# Fitting an antibody to a helical repeat surface

A surface that mixes carboxylates, exposed backbone and nonpolar side chains poses a chemical problem: a binder must cover the greasy parts while replacing the water it strips from the polar ones. Here that surface belonged to a tetratricopeptide repeat protein from Bradyrhizobium diazoefficiens, possibly one domain of it, and the binder was an antibody Fv. Every structure and every verdict on binding came from computational prediction, not measurement.

Target sequence: MARTALDLLELEKLALGAMNAGHLKEAAALYAEIVALNPGWEHGAALYSLACCYEDLDELTSAEECYRRALSYEPESPTFIGGLASFLHLHGSQS

Starting design: VH: EVKLLESGPGLVQPSQTLSLTCTVSGFPLDVQKYSWVRQPPGKGLEWIAAIKRKSHTEYNSALKSRLSINRDTSKSQVFLKMNSLQTEDTAIYFCTRLSRRDGIAYWGPGTMVTVSS VL: DIQMTQSPPSLSASLGDKVTITCQASQDIFFAFAWYQQKPGKAPRQLIRYFAQPVLGTPSRFSGSGSGRDFSFSISNVASEDIASYYCLQDGPYLTFGAGTKLEIK

Co-folded model of the target and the binder:
Amino acid sequence: MARTALDLLELEKLALGAMNAGHLKEAAALYAEIVALNPGWEHGAALYSLACCYEDLDELTSAEECYRRALSYEPESPTFIGGLASFLHLHGSQS
Amino acid sequence: EVKLLESGPGLVQPSQTLSLTCTVSGFPLDVQKYSWVRQPPGKGLEWIAAIKRKSHTEYNSALKSRLSINRDTSKSQVFLKMNSLQTEDTAIYFCTRLSRRDGIAYWGPGTMVTVSS
Amino acid sequence: DIQMTQSPPSLSASLGDKVTITCQASQDIFFAFAWYQQKPGKAPRQLIRYFAQPVLGTPSRFSGSGSGRDFSFSISNVASEDIASYYCLQDGPYLTFGAGTKLEIK
Repeated sequence: MARTALDLLELEKLALGAMNAGHLKEAAALYAEIVALNPGWEHGAALYSLACCYEDLDELTSAEECYRRALSYEPESPTFIGGLASFLHLHGSQS
Repeated sequence: EVKLLESGPGLVQPSQTLSLTCTVSGFPLDVQKYSWVRQPPGKGLEWIAAIKRKSHTEYNSALKSRLSINRDTSKSQVFLKMNSLQTEDTAIYFCTRLSRRDGIAYWGPGTMVTVSS
Repeated sequence: DIQMTQSPPSLSASLGDKVTITCQASQDIFFAFAWYQQKPGKAPRQLIRYFAQPVLGTPSRFSGSGSGRDFSFSISNVASEDIASYYCLQDGPYLTFGAGTKLEIK
């Protein structure tokens, strides 16, 4: 296993820990680091989790971007399709 | 770690207003989402209300006319008020934290509210 | 509002059985979906989140599956400590619990 893959597994454990602790800014920073190292980590699941963190942090432009990027990795994912659809329903593209 | 602790009056009379407080430790309150869930004795869980980012609120439609949820970030507290109490409002009331991805990740221990003469 | 139809309302199982609990939504679920265990006198405990991801400490005999409107929760190899009530939750426009399933060991 490559060193980068081991680093991503460790970062993911830290990101999940921050999520579970409710440390949303820390979780977002950790997921952003995962995405920077491998944008398609776990077939876009890291991007989806980052989108959720951004949405909870009221960073709506970044959240939408991350939802759409996750969907590009797994266009058939009911979760990624539904997540983007619900985001647009709740927050819209309205100004 | 996040800790949620409910406090309330215990026993109240019918027609009075219930006031519940949830004290939250470990986080800035203003960016997170919280909800209240109740459970009548021997019955299932019923979601009551949520407060979300920018203090947007959502209420159970059947209870909406009697409910108010608010927060005070300077005190790290979330509040629930319920007007016009009846005996069927007797329940354990739980404070919870919401996550967009995971739903209800954290529960307080709950506080019992009995509505009786 | 989304209605959640959880079935069955109660189960009686023998030790070692596999049991399955279902939740059916009145509309497609796009938000969070989770399963909870509640023992008497305790707050509910999240077992499965994000549709099918076990939380830390969830025994491997517990599993969730499903998408859209149809969701299942299974306990393989039922043990005596699994006596509890089980609930599904969806986070749609409003949060909705299933009515619950009480598991007993016969």

HC and LC mark the antibody's heavy- and light-chain residues, and residues with neither prefix belong to the target. Numbering runs sequentially along each chain, not by an antibody scheme. In each round, a script mutated the best design so far, called the incumbent, and the variant was compared with it.

## The binding loops and the acidic patch

Round 1 introduced HC K33→R/R100→T and gave a poorer predicted binder than the start. The mutations kept a positive charge in CDR-H1 and removed one from CDR-H3. Neither design could be placed reliably on the target, so contacts could not explain the result.

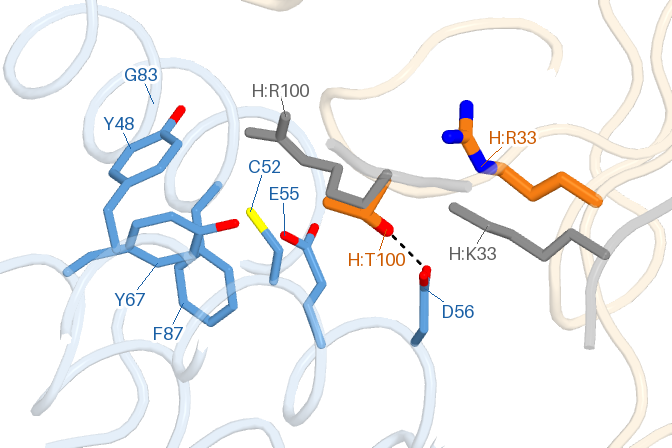
HC K33→R/R100→T is shown near target C52, E55 and D56, with old side chains gray, new ones orange and target residues blue. The close-ups each come from a single predicted structure, whose polar contacts are dashed; a bond that most other predictions lack is treated as absent in the text.

In round 2, HC K33→V/LC F30→Y brought a predicted loss. A lysine gave way to a short nonpolar side chain, and a CDR-L1 ring acquired a hydroxyl, but the binding geometry remained too uncertain to interpret.

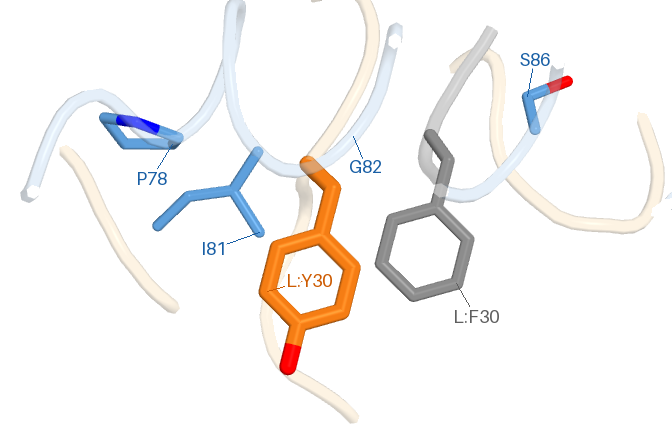
LC F30→Y is shown with target P78, I81, G82 and S86.

Round 3 tried HC R97→L/LC F31→Y, which was predicted to destabilize the complex. The pair removed a CDR-H3 charge and added a CDR-L1 hydroxyl, again without a trustworthy pose, and the start remained the incumbent. Each variant so far had given up a basic residue, possibly a handicap against an acidic target, though none tested that change alone.

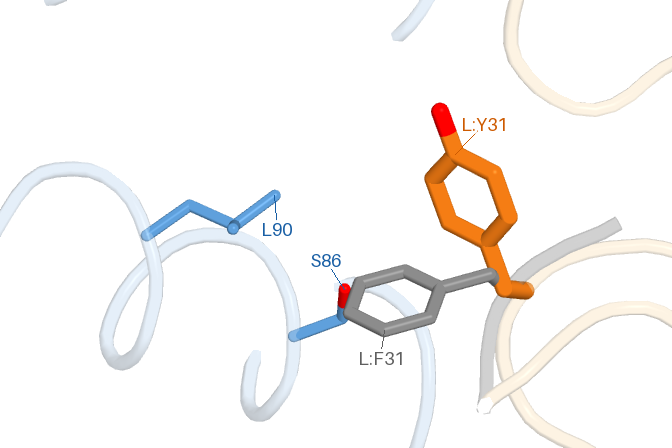
LC F31→Y is shown with target S86 and L90.

Round 4 combined HC H56→R/LC G92→L for a large predicted gain, and this variant became the incumbent. The antibody now had a well-defined placement, in which HC R56 of CDR-H2 formed a salt bridge with D58 and LC L92 of CDR-L3 grazed L90. Arginine is longer and more reliably charged than histidine, while leucine adds nonpolar surface and restricts the backbone more than glycine. Either or both could have helped.

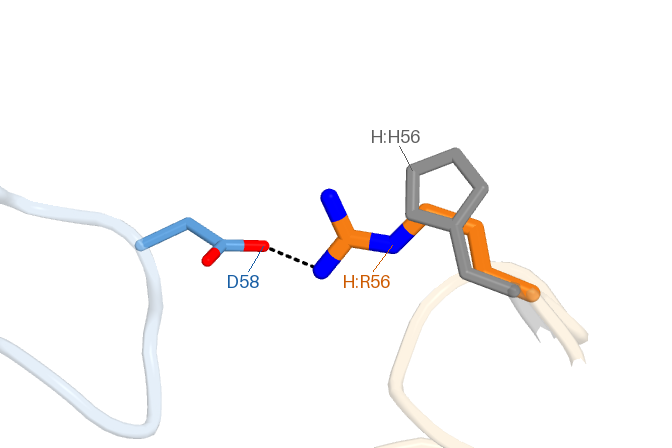
HC H56→R is shown beside target D58, with the old binder laid onto the new pose.

With HC K33→V/R53→N/S99→I, round 5 produced a far poorer predicted binder. In the incumbent, HC K33 made a salt bridge with D56, HC R53 lay against L57 and paired with D58, and HC S99 brushed D56. The variant no longer had a reliable pose. Removing both positive charges from this acidic patch was a plausible cause, but the blame could not be divided among the mutations.

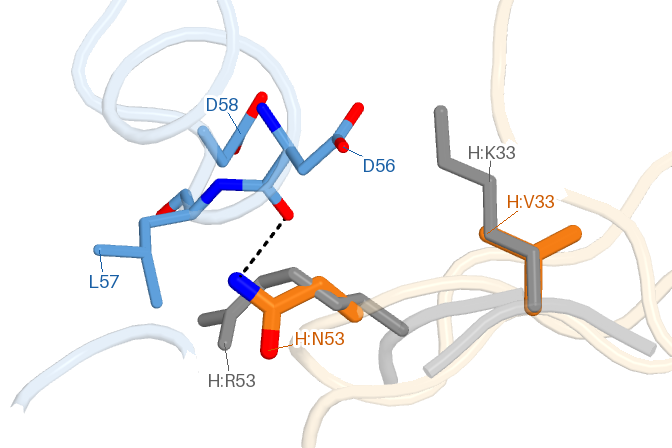
HC K33→V/R53→N is shown with target D56, L57 and D58.

## The light chain and the helix around target A85

Round 6 made HC L29→K/LC F31→G, a predicted gain that was carried forward. Neither residue at HC 29 held a steady target contact, and the LC glycine gave up the phenylalanine's faint touch on A85. Elsewhere, HC V31 left L57, while HC D30 settled against K25 and hydrogen-bonded to the backbone of L24 and K25. The benefit may therefore have been indirect, through a shift in CDR-H1.

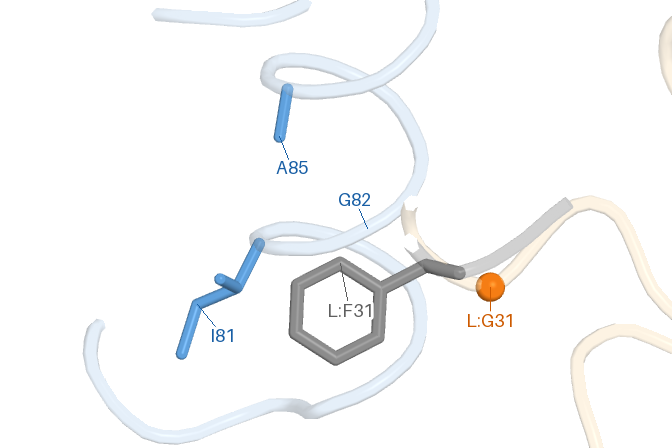
LC F31→G is shown with target I81, G82 and A85.

The mutations of round 7, LC F30→Y/G31→Y/P93→G, were predicted to stabilize the complex and were kept. LC Y30 preserved the packing on A85, LC Y31 reached I81 where glycine had touched nothing steadily, and LC Y50 gained contact with G82. LC G93 retained only a trace of the proline's contact with L90. Broader aromatic cover of the helix may have outweighed that sacrifice.

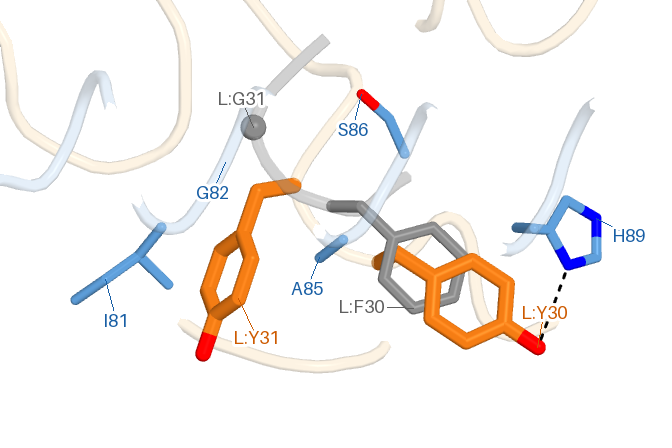
LC F30→Y/G31→Y is shown with target I81, G82, A85, S86 and H89.

## The heavy chain between target G22 and D58

Round 8 tested HC S99→Y/R101→I and left predicted binding about the same, so the incumbent stayed. HC Y99 lay against G22 and L24, whereas serine had only skimmed D56. HC I101 kept the arginine's packing on M19 and C52 and added S49, but HC Q32 lost G22. The added contacts brought no evident net benefit.

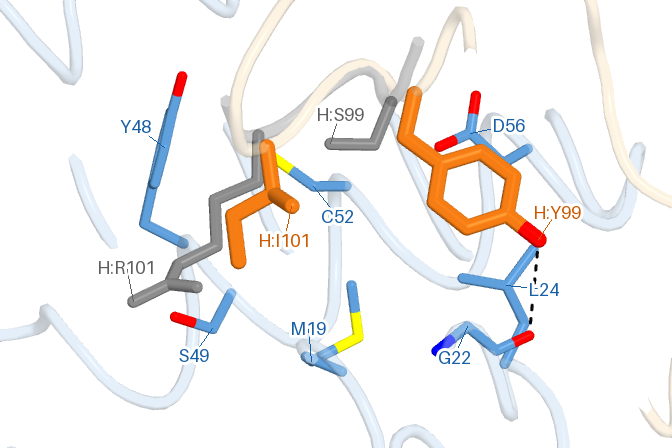
HC S99→Y/R101→I is shown with target M19, G22, L24, S49 and C52.

HC V31→Y, alone in round 9, made no appreciable predicted difference and was not kept. The ring covered G22 and L24, where valine had scarcely reached L24. Hydrogen bonds from HC R97 to the M19 backbone and from HC Y106 to N20 disappeared, while HC R101 gained one to N20. The extra bulk seemed to trade one set of contacts for another.

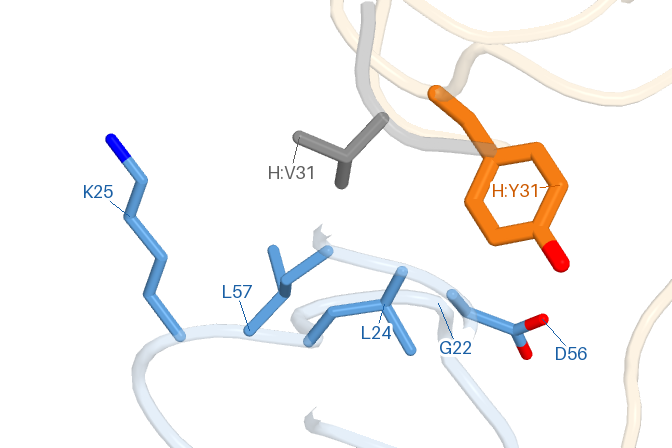
HC V31→Y is shown with target G22, L24, K25, D56 and L57.

Round 10 introduced HC K52→R/R53→N, yielding a better predicted binder and a new incumbent. HC R52 packed against L90, where lysine had lacked a steady partner. HC N53 exchanged the arginine's L57 contact and D58 salt bridge for a hydrogen bond to the D56 backbone and packing against D58. The salt bridge from HC 53 was thus dispensable here, perhaps because HC R56 still paired with D58. This suggested that the same asparagine had not by itself caused the predicted loss in round 5.

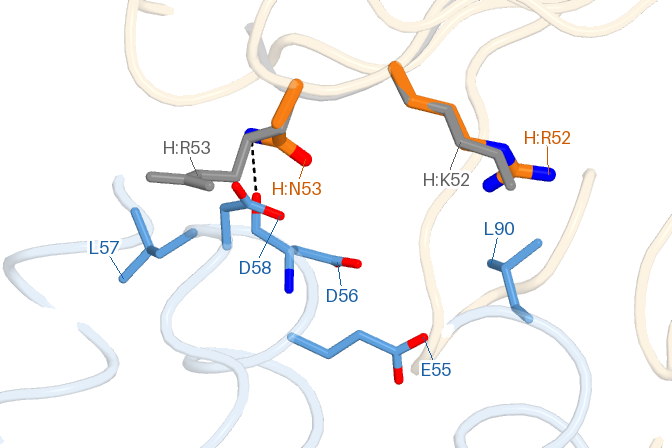
HC K52→R/R53→N is shown with target D56, L57, D58 and L90, with the old binder laid onto the new pose.

## CDR-L2, CDR-L3 and the helical face

In round 11, HC G26→A/LC Y50→D was predicted to be roughly neutral, and the incumbent stood. HC 26 had no steady contact in either form. LC D50 still rested on T79 but lacked the tyrosine's hydrogen bond to Y48. New contacts elsewhere, including a backbone hydrogen bond between HC D30 and target G22, may have compensated.

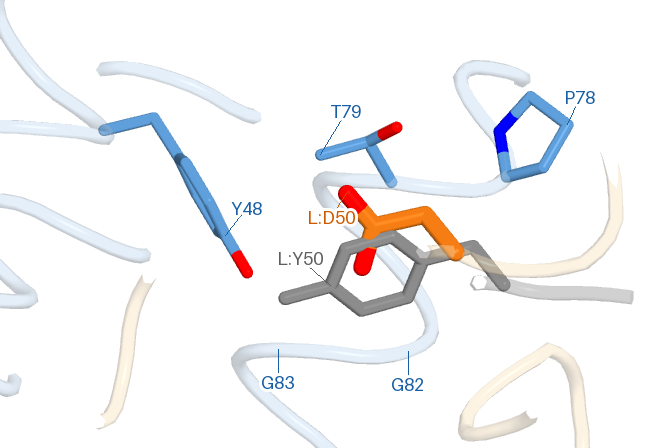
LC Y50→D is shown with target Y48, P78, T79 and G82.

Round 12 paired LC Y50→S/L92→V and incurred a large predicted loss. LC S50 held neither Y48 nor T79, and LC V92 kept H89 but lost A85. LC Y31 also came away from I81. Shortening both side chains probably loosened the light chain's fit against the helix. The missing Y48 hydrogen bond was unlikely to be the whole explanation, since round 11 had tolerated its absence.

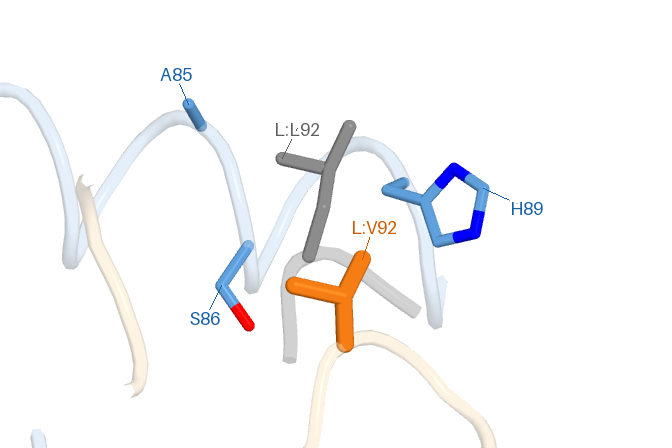
LC L92→V is shown with target A85, S86 and H89.

## The heavy-chain loops around target M19 and D56

HC V31→L/Y106→L, in round 13, gave a comparable predicted binder and was set aside. HC L31 extended the valine's packing on G22 to L24 and D56 and added a backbone hydrogen bond with G22. HC L106 lost the tyrosine's slight contact with N20. The effects may have cancelled, or both may have been small.

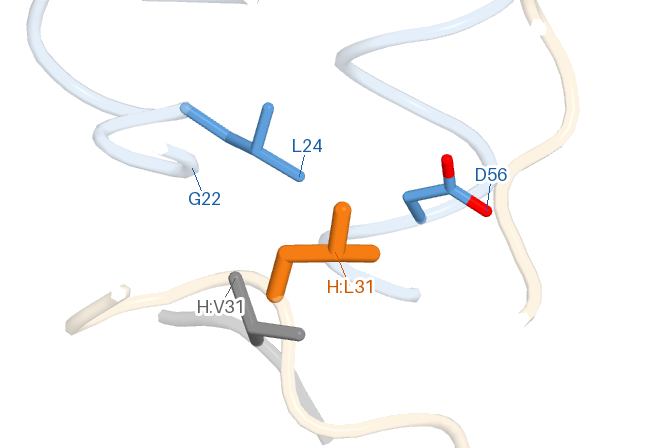
HC V31→L is shown with target G22, L24 and D56.

Round 14 made HC R56→S/R100→L, which was predicted to destabilize the complex greatly. HC S56 lost the salt bridge with D58. HC R100 had packed against C52, formed a salt bridge with E55 and made a backbone hydrogen bond to D56, whereas leucine offered only packing on M19, C52 and D56. HC R101 picked up E55, but HC D30 lost its hydrogen bonds to the L24 and K25 backbone. As in round 5, withdrawing a pair of positive charges from the acidic patch was a likely cause.

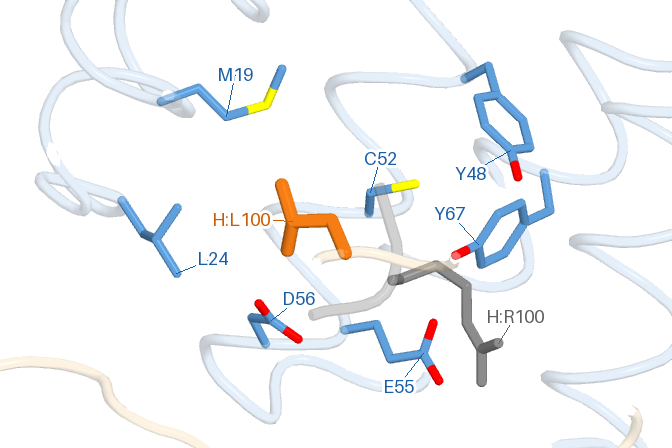
HC R100→L is shown with target M19, C52, E55 and D56.

Round 15 tested HC D102→F alone, and the resulting predicted gain made it the incumbent. The aspartate had no steady target partner, while the phenylalanine lay across L16, M19 and N20. Its ring probably helped by shielding a largely nonpolar stretch of helix from water, and removing a negative charge may also have suited this acidic target. HC V2, HC F27 and HC K29 gained contacts around A21 and H23, although HC R101 lost its hydrogen bond to N20.

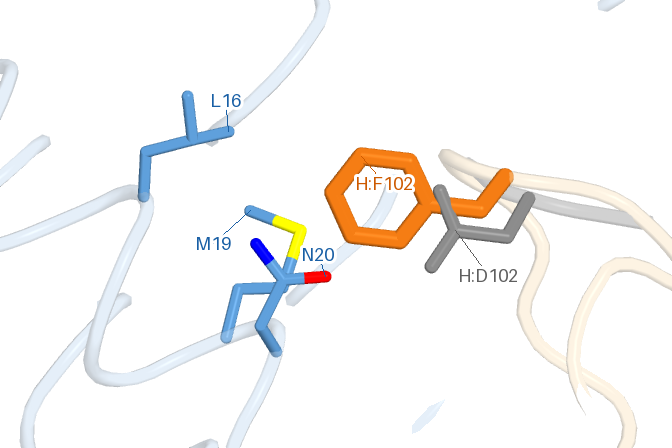
HC D102→F is shown with target L16, M19 and N20.

In round 16, HC V31→Y/LC Q53→E gave a far poorer predicted binder. HC Y31 only brushed G22, L24 and D56, where valine had packed against G22, and the newly gained contacts with A21 and H23 vanished. LC 53 grazed T79 both before and after, so its contacts explained little, though the added negative charge may have been unfavorable.

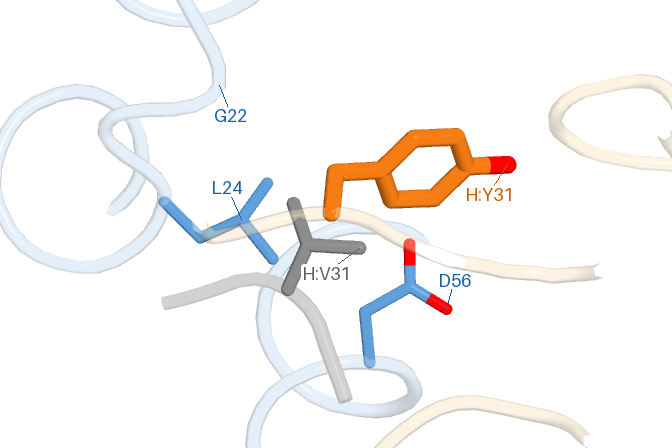
HC V31→Y is shown with target G22, L24 and D56.

Round 17 applied HC V31→Y by itself, with essentially no predicted change, and the incumbent kept its valine. The tyrosine added L24 to the packing on G22. HC V2, HC F27 and HC K29 lost the same contacts as in round 16, while HC F27 and HC P28 found new packing nearby. The preceding large predicted loss therefore pointed to LC Q53→E, alone or in combination with the tyrosine.

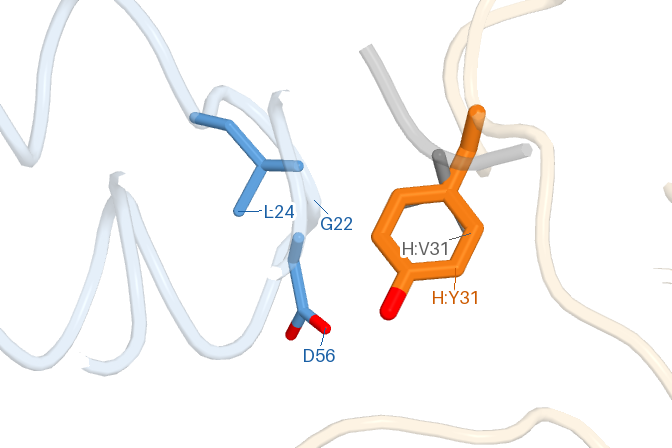
HC V31→Y is shown beside target G22, L24 and D56.

## The whole interface

The best design emerged from round 15. It carried HC L29→K/K52→R/R53→N/H56→R/D102→F and LC F30→Y/F31→Y/G92→L/P93→G, had a confidently modelled interface, and was a far better predicted binder than the start.

Final design: VH: EVKLLESGPGLVQPSQTLSLTCTVSGFPKDVQKYSWVRQPPGKGLEWIAAIRNKSRTEYNSALKSRLSINRDTSKSQVFLKMNSLQTEDTAIYFCTRLSRRFGIAYWGPGTMVTVSS VL: DIQMTQSPPSLSASLGDKVTITCQASQDIYYAFAWYQQKPGKAPRQLIRYFAQPVLGTPSRFSGSGSGRDFSFSISNVASEDIASYYCLQDLGYLTFGAGTKLEIK

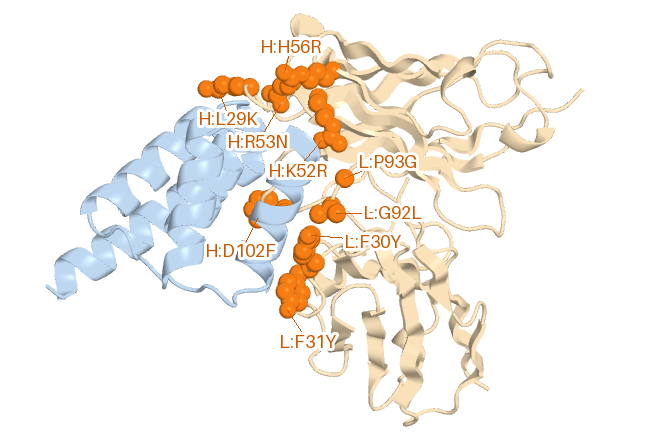
The final complex is shown with the target pale blue, the binder pale orange and the side chains that differ from the start as orange spheres.

The predictions favored positive side chains facing the target's acidic patch: HC R100 at E55, HC K33 at D56, and HC K54 and HC R56 at D58. Beside them, a neutral hydrogen-bonding asparagine served at HC 53 when paired with HC R52. Exposed target backbone found polar partners too, with HC D30 at L24 and K25, and HC R97 at M19 and N20.

On the helices, the predictions favored substantial aromatic or nonpolar side chains. HC F102 over L16 and M19 was the only predicted gain traced to a single mutation. LC Y30, LC Y31, LC Y50 and LC L92 together covered the stretch from P78 to H89.

Extra bulk at HC 31 offered no predicted benefit. The changes to avoid, each seen only in combination, were stripping basic residues that faced the acidic patch, shortening LC 50 and LC 92 together, and placing a negative charge at LC 53.